# Reading the interface between a minibinder and GldD

GldD is a bacterial lipoprotein associated with gliding motility. The site considered here spanned the face of a beta sheet, the helices beside it and several surrounding loops. A 64-residue helical minibinder lay across it, with its first helix supplying most of the contacts.

Target sequence: MKINSLIYLLLSSIFILASCEDDVLVKPSAMLRLEYPKPEYRTVETDCPYNFSMNDNATMVKKKRCGTNIYYPNMKATLYLTYQDIRNNNLDSLLQDAQKLAYDHTIKANSIPEQPFVNPDKNVYGMFYMINGNAATQAEFYVTDSINHFLNGALYFDAKPNFDSIYPAVVYLREDIRKLMETITWE

Starting binder: DEDERYFRLWMLIIQIGILGLGEEAFELIEAYDELEDDDDDDDDDALEELYERAVEIIERYKSQ

Structure prediction before any mutation:
Amino acid sequence: MKINSLIYLLLSSIFILASCEDDVLVKPSAMLRLEYPKPEYRTVETDCPYNFSMNDNATMVKKKRCGTNIYYPNMKATLYLTYQDIRNNNLDSLLQDAQKLAYDHTIKANSIPEQPFVNPDKNVYGMFYMINGNAATQAEFYVTDSINHFLNGALYFDAKPNFDSIYPAVVYLREDIRKLMETITWE
Amino acid sequence: DEDERYFRLWMLIIQIGILGLGEEAFELIEAYDELEDDDDDDDDDALEELYERAVEIIERYKSQ
């Protein structure tokens, strides 16, 4: 009598666990052949007021004043991160310095598309500049929480720019920079 | 403020690179890195000199 009730409870529990066994894992398509390694990311905890996720194929060098250099050996490119705390009403000056690029009519770029970046959950606001052409830098951004932290990033290639020849690396690294911006947290 | 002076210098270096002055930008990046690698506590004169060099490059370019 009681044994039948207990058996049903045990069998019921087993069936609940077994019902998840047939999940088909849909792997992402890997049909596109990439010249560069598929990006894998890890969280970087710094001694500085910002943290981010970085590509496993990159190497990091910490600089004074909470700067960070991120080198991509496969693309022969460096992303330079430059930090400044916001104090003494310097935010307008920091913004002007970072935005100067958009106001210069004499640049060698063919175009500089701008993409606003907004991540309210992390208090990360900024702009991503995509520099198309034979400029020395191919991507520039700034991010800020508008009250305490200001971070600038600029991408440089080791060799003189030939935009057509570096374009696959530029596309890869612009997406990598977006991932970095999406993962920024302030302290 | 020394940190703001380094940051402003860096913004000028980025501007020089965007203007297409890549050789000048890389020379300034190298000089910037040497300034930071120097463990000297007081580099005010060297920092000021590098800043003036960056400004001169931009002004010369814009005057053409």
């Amino acid at each position: 009598m009681k044994i039948n009730s207990l058996i049903y409870l045990l069998l019921s529990s087993i069936f609940i666990l077994a019902s998840c066994e047939d999940d088909v894992l849909v792997k992402p398509s890997a049909m596109l052949r990439l010249e560069y390694p598929k990006p894998e990311y890890r969280t970087v905890e710094t001694d500085c007021p910002y943290n981010f996720s970085m590509n496993d194929n990159a190497t990091m060098v910490k600089k004074k004043r909470c700067g960070t250099n991120i080198y991509y050996p496969n693309m022969k490119a460096t992303l330079y991160l430059t930090y400044q705390d916001i104090r003494n009403n310097n935010l307008d000056s920091l913004l002007q310095d970072a935005q100067k690029l958009a106001y210069d009519h004499t640049i060698k770029a063919n175009s500089i598309p701008e993409q606003p970046f907004v991540n309210p959950d992390k208090n990360v606001y900024g702009m991503f500049y995509m520099i198309n052409g034979n400029a020395a830098t191919q991507a520039e951004f700034y991010v800020t929480d508008s009250i305490n932290h200001f971070l600038n990033g600029a991408l440089y290639f080791d060799a003189k720019p030939n935009f057509d020849s570096i374009y696959p690396a530029v596309v890869y690294l612009r997406e990598d920079i977006r991932k970095l911006m999406e993962t920024i947290t302030w302290e | 403020d020394e940190d703001e002076r380094y940051f402003r210098l860096w913004m000028l270096i980025i501007q020089i690179g965007i203007l297409g002055l890549g050789e000048e930008a890389f020379e300034l990046i190298e000089a910037y890195d040497e300034l930071e690698d120097d463990d000297d506590d007081d580099d005010d004169d060297a920092l000021e000199e590098l800043y003036e060099r960056a400004v001169e490059i931009i002004e010369r370019y814009k005057s053409q």

Every structure and change in binding described here came from computation, and none was observed in an experiment. Each step made one or more swaps in the binder, starting from the best design so far, and was compared with that design.

## The first helix and the target's loops

With p.Gly17Met, predicted binding to the target was lower. The binder's Gly17 had made a backbone-to-backbone hydrogen bond with target Ala136. Methionine lost that bond and leaned on target Tyr156, while the hydrogen bond from the binder's Ile13 backbone to that tyrosine disappeared. Glycine lets two backbones approach closely, so a long side chain probably forced them apart. The swap was dropped.

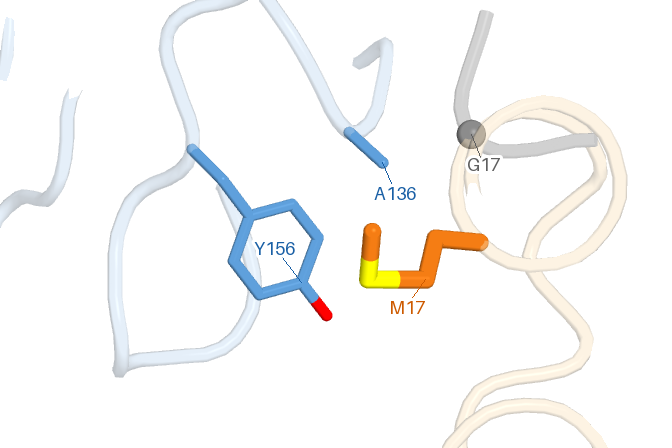
The p.Gly17Met swap near target Ala136 and Tyr156, with the old side chain in gray, the new one in orange and target residues in blue. Only one of the repeated predictions is pictured each time, with dashes for its possible hydrogen bonds; the discussion ignores those that don't recur across predictions.

Against the starting design, p.Tyr6Trp/p.Glu36Trp was predicted to make a poorer binder. Trp6 rested against target Arg65, as the tyrosine had. Trp36 touched target Lys63, Lys64 and Arg65 and hydrogen-bonded to the Lys64 backbone, but gave up the glutamate's salt bridge to Arg65. The binder's Glu4 also lost its backbone bond to target Gln84. The large rings may have shifted the fit, though neither could be blamed individually, and neither was kept.

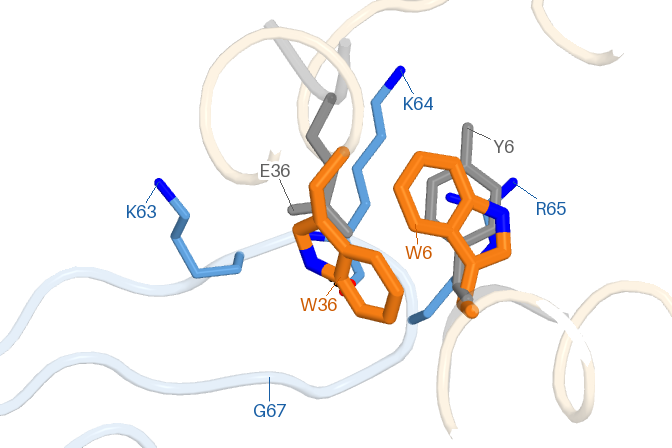
The p.Tyr6Trp/p.Glu36Trp swaps beside target Lys63, Lys64, Arg65 and Gly67.

The computed verdict on p.Leu12Ala was detrimental. Neither leucine nor alanine had a lasting contact with the target from this first-helix position, so direct contacts did not explain the result. Further along, the binder's Glu4 let go of target Gln84 and Asn90. Leu12 may have supported the binder's own fold, and it stayed.

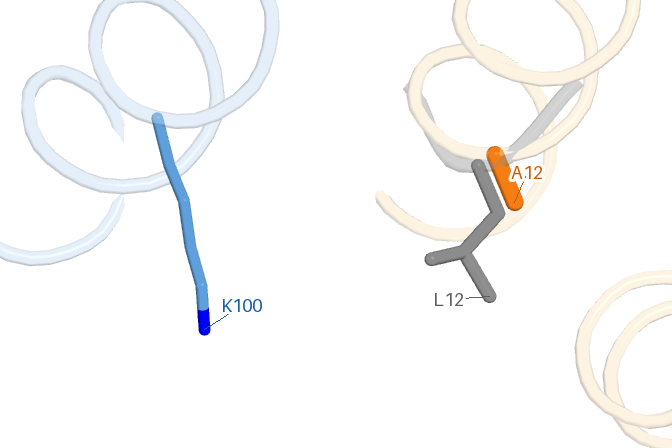
The p.Leu12Ala swap, with target Lys100 nearby.

Introducing p.Tyr6Trp/p.Ile13Val decreased the binder's predicted affinity. Originally, Tyr6 lay against target Arg65 and the Ile13 backbone bonded to target Tyr156. The variant could not be placed reliably, so its new contacts were unknown. Valine is shorter than isoleucine and less comfortable in a helix, but this was also another setback involving Trp6. Both swaps were discarded.

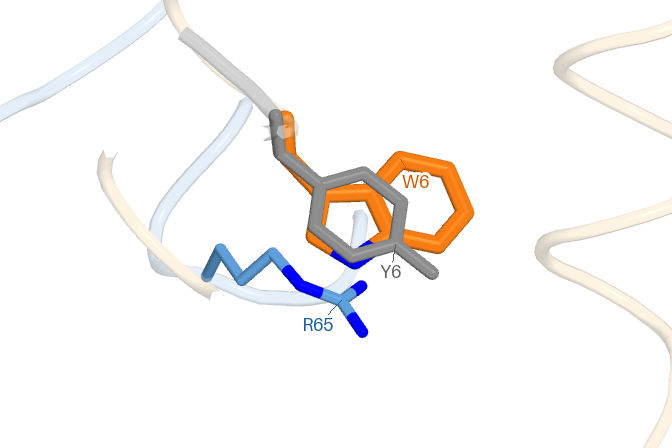
The p.Tyr6Trp swap next to target Arg65.

## The charged rim and the sheet face

The outcome of p.Asp38Met/p.Lys62Leu was a predicted loss of binding. Met38, in the second helix, kept the aspartate's backbone hydrogen bond to target Lys64, an interaction that needs no particular side chain. In the third helix, Leu62 could not replace the lysine's salt bridge to target Asp104, and the binder's Glu4 again left target Asn90. Trading charged rim residues for greasy ones apparently bought nothing here, and the starting design stood.

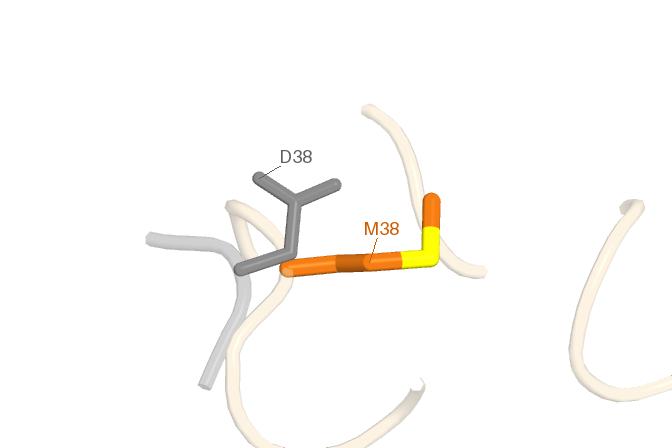
The p.Asp38Met swap, with no target residue close enough to be drawn.

For p.Tyr6Gln/p.Phe7Ile/p.Tyr61Arg, modelled binding was far lower, and no trustworthy arrangement of the complex emerged. The binder's Phe7 had nestled among target Thr82, Tyr83, Gln84, Leu94, Phe150 and Asn152. Tyr6 had covered target Arg65, while Tyr61 in the third helix only brushed target Thr106 and Lys108. Losing the flat ring from so enclosed a pocket was the most plausible cause, although the swaps were not separated. All were rejected.

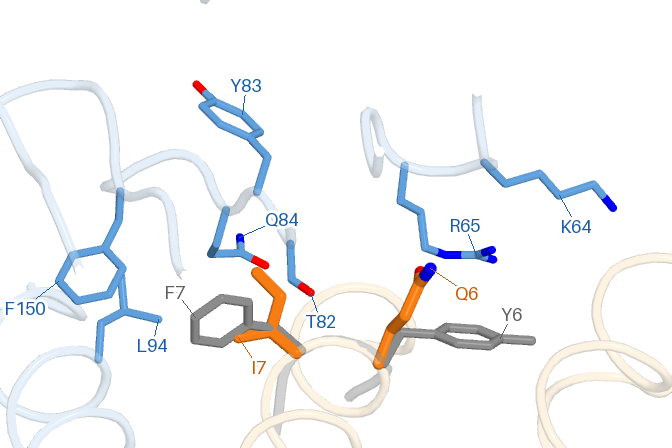
The p.Tyr6Gln and p.Phe7Ile swaps laid onto the earlier design's pose, among target Lys64, Arg65, Thr82, Tyr83, Gln84, Leu94 and Phe150.

Compared with the starting design, p.Ile13His was predicted to give a much poorer binder, again without a dependable position on the target. Ile13 had bonded to target Tyr156 through its backbone, which histidine could in principle also do. The side chain therefore seemed to matter for another reason, perhaps because isoleucine's hydrophobic shape held the first helix in place. Ile13 was retained.

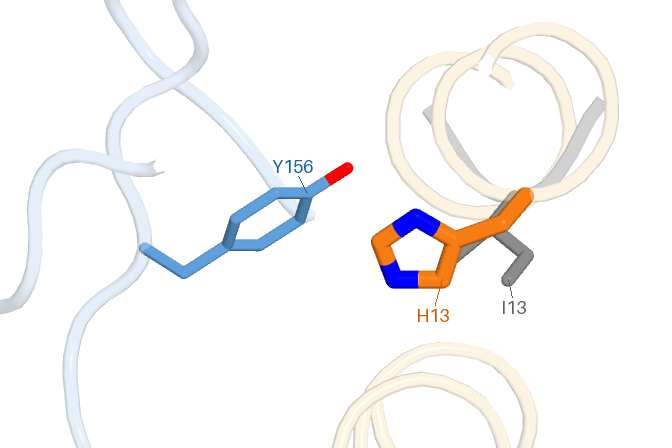
The p.Ile13His swap beside target Tyr156.

## The second helix and the sides of the interface

The p.Glu36Val swap was computed to be beneficial. The binder's glutamate had touched target Lys64 and formed a salt bridge with Arg65. Valine surrendered that bridge, settled against target Lys63 and made a backbone-to-backbone hydrogen bond with Lys64. Elsewhere, the binder's Asp33 gained a hydrogen bond to target Asn69 and Trp10 reached target Tyr156, although Ile13 lost its bond there. A compact side chain may have let the second helix sit more snugly against the strand. This became the best design so far.

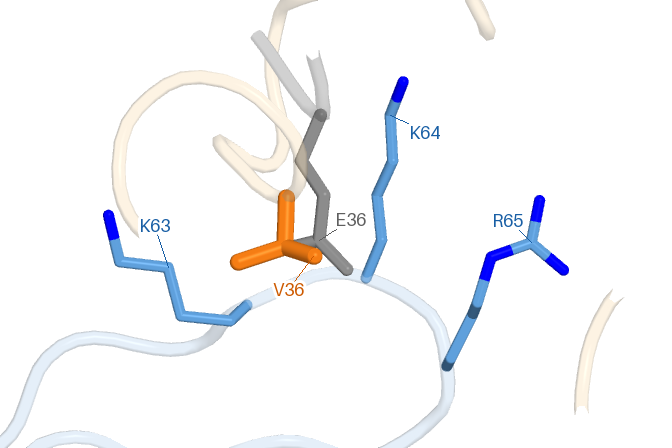
The p.Glu36Val swap against target Lys63, Lys64 and Arg65.

Introducing p.Asp33Glu into that design lowered its predicted affinity. Both acids formed a salt bridge with target Lys63 and a hydrogen bond with Asn69, and the binder's Phe26 even gained contact with target Phe157. The contacts offered no clear explanation, though a longer, more flexible side chain may cost more to hold still. The swap was not adopted at this step.

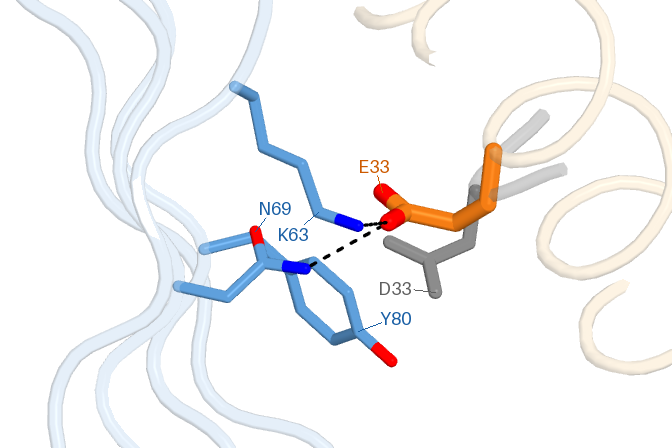
The p.Asp33Glu swap near target Lys63, Asn69 and Tyr80.

The outcome of p.Arg8Ala was no real change in predicted binding. From the first helix, the arginine had only grazed target Ser93 and Asp97, and alanine made no persistent contact. Being near an opposite charge had apparently contributed little. With no gain to keep, Arg8 remained.

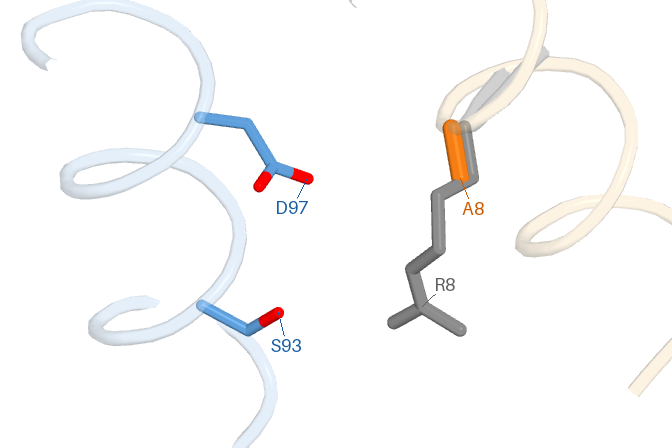
The p.Arg8Ala swap opposite target Ser93 and Asp97.

For p.Phe26His/p.Val36Ile, computed binding was lower. The binder's Phe26 had spread across target Ala136, Ala159, Lys160 and Pro161, whereas histidine touched Asp158 and hydrogen-bonded to its backbone. Ile36 only skimmed target Lys63 and Lys64, without valine's backbone bond. A polar ring may have been a poor substitute for broad hydrophobic cover on these loops, but both positions had lost contacts. Neither swap was carried forward.

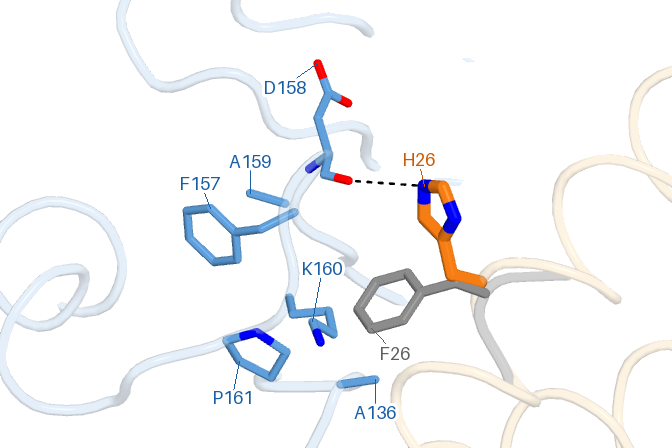
The p.Phe26His swap among target Ala136, Phe157, Asp158, Ala159, Lys160 and Pro161.

## The middle of the sheet and the binder's turn

Against the best design so far, p.Trp10Lys/p.Asp33Glu was predicted to make a better binder. Trp10 had lain on target Tyr80, Thr82 and Tyr156, with hydrogen bonds to Thr82 and Asn152. Lysine kept the contacts with Tyr80 and Thr82, including the Thr82 hydrogen bond, and Glu33 preserved the links to target Lys63 and Asn69. The binder's Met11 now reached Thr82 and Ile13 regained its Tyr156 bond, while Val36 loosened its hold.

Because p.Asp33Glu alone had fared worse on the same background, adding the lysine appeared to make the difference. Its slender chain and charged tip may have suited this partly polar floor better than a rigid indole. Both swaps were kept.

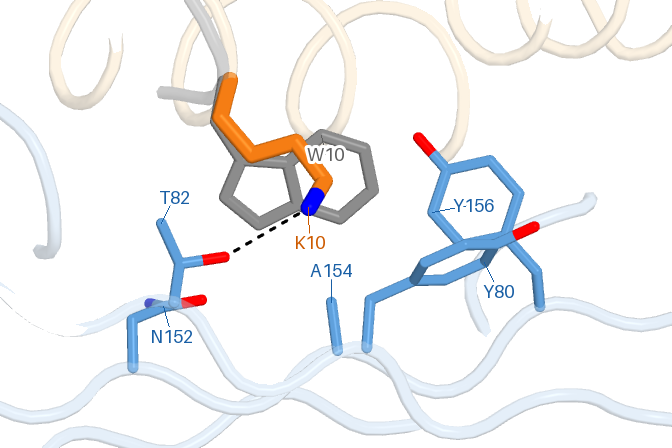
The p.Trp10Lys swap over target Tyr80, Thr82, Asn152, Ala154 and Tyr156.

The computed verdict on p.Met11Glu/p.Ala25Ser was strongly detrimental, and the binder's placement became uncertain. Met11 had fitted against target Thr82, Asp97 and Asn152, while Ala25 in the second helix had made only glancing contact with target Tyr156. Glutamate would bring a negative charge close to Asp97 and not far from target Glu140. That repulsion was a likely cause, though the serine could have contributed. Both swaps were abandoned.

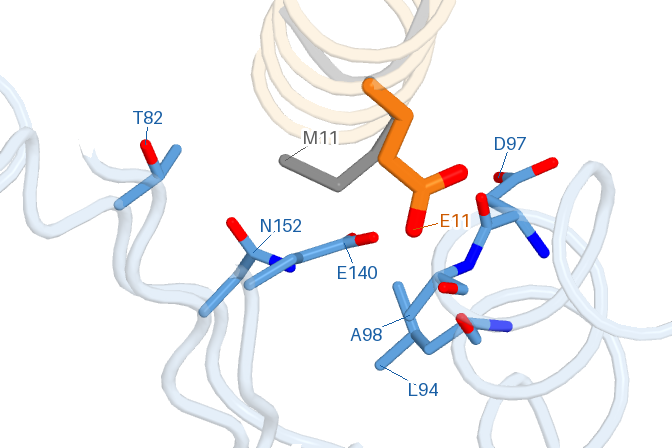
The p.Met11Glu swap laid onto the earlier design's pose, near target Thr82, Leu94, Asp97, Ala98, Glu140 and Asn152.

Introducing p.Gly20Ile sharply decreased predicted affinity and left no convincing bound structure. Gly20 sat in the turn between the binder's first and second helices, just within reach of target Asn134 and Ala135. Glycine can adopt backbone angles that branched residues resist, so isoleucine may have distorted the turn or crowded the target loop. The glycine stayed.

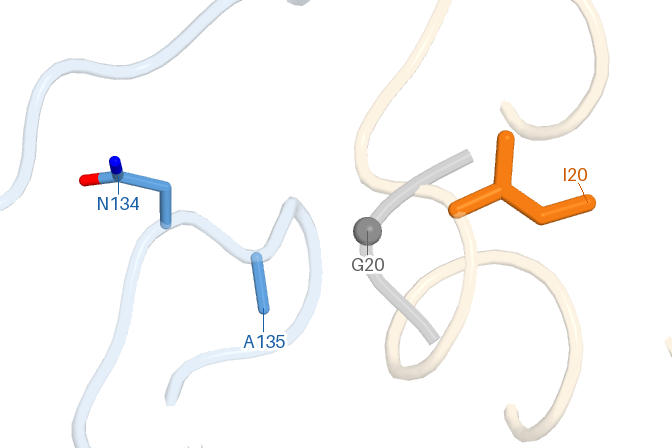
The p.Gly20Ile swap laid onto the earlier design's pose, beside target Asn134 and Ala135.

## Around target Leu94 and the lysine strand

The outcome of p.Glu4Met/p.Tyr32Arg/p.Val36Ile was a predicted gain in binding. The binder's Glu4 had hydrogen-bonded to target Gln84 and Asn90. Methionine gave up those bonds but stayed against Asn90 and reached Leu94, a natural hydrophobic partner. Arg32 lightly touched target Thr82, where tyrosine had made no stable contact, and Ile36 rested on target Lys64, which valine had been only brushing.

The binder's Lys10 also gained hydrogen bonds to target Asn152 and to the backbones of Tyr80 and Asn152, while Phe7 and Met11 drew away from Thr82. No single swap could be credited, especially as Ile36 had earlier been part of a losing pair. All three were carried forward.

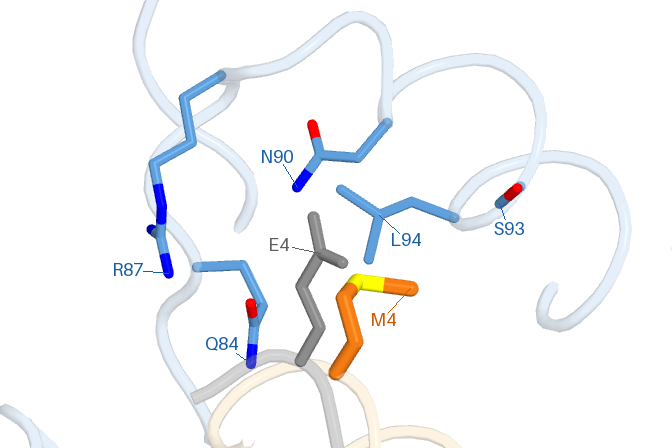
The p.Glu4Met swap near target Gln84, Arg87, Asn90, Ser93 and Leu94.

With p.Phe7Trp/p.Glu33Arg/p.Asp39Asn, predicted binding was far lower, and the complex could not be modelled with confidence. The binder's Phe7 had occupied the pocket lined by target Gln84, Leu94, Phe150 and Asn152, which tryptophan may have overfilled. Glu33 had paired with target Lys63, where arginine would face a like charge. Asp39, in a binder loop, had formed a salt bridge with target Arg65 that neutral asparagine could not make. Any of these could have hurt, and none was kept.

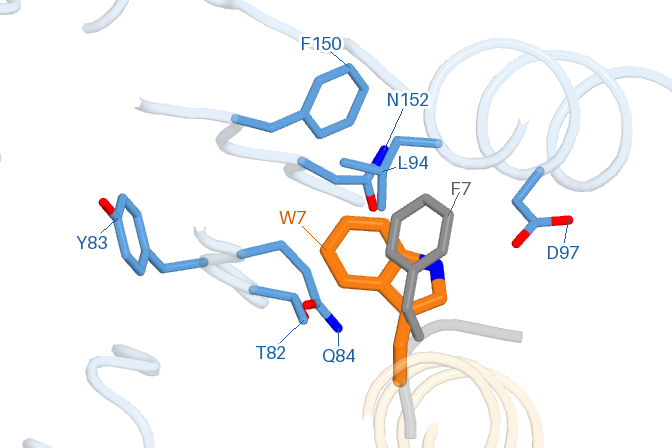
The p.Phe7Trp swap amid target Thr82, Tyr83, Gln84, Leu94, Asp97, Phe150 and Asn152.

## What GldD asks of a binder

The best design overall carried p.Glu4Met/p.Trp10Lys/p.Tyr32Arg/p.Asp33Glu/p.Glu36Ile. It was predicted to bind far better than the starting design, with a confidently modelled interface.

Final binder: DEDMRYFRLKMLIIQIGILGLGEEAFELIEAREELIDDDDDDDDDALEELYERAVEIIERYKSQ

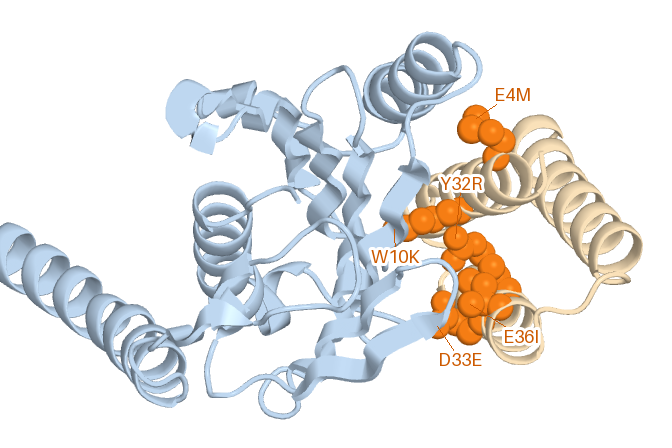
The whole final complex, with the target in pale blue, the binder in pale orange and side chains that differ from the start as orange spheres.

The predictions favored a largely hydrophobic face on the binder's first helix. Phe7 filled the pocket by target Leu94 and Phe150, with Met4 alongside and Met11 against target Asp97, Ala98 and Leu101. Ile14, Ile18 and Leu19 extended that face toward target His105, although they were never varied. Within it, position 10 favored lysine, whose tip could bond to target Thr82, Asn152 and nearby backbone.

On the second helix, the favored designs kept Phe26 and Ile29 over the target's Tyr156 region and had a compact hydrophobic residue at position 36. Acids at binder positions 1 to 3, 33, 37 and 39 complemented target Lys63, Arg65 and Arg87, whereas Arg8 appeared dispensable.

The predictions argued against bulk at the binder's Gly17 and Gly20, and against trimming Leu12 or putting histidine at position 13. With less certainty, because the swaps came in groups, they also disfavored resizing Phe7, tryptophan at position 6, an acid at 11, a polar ring at 26 and a positive charge at 33.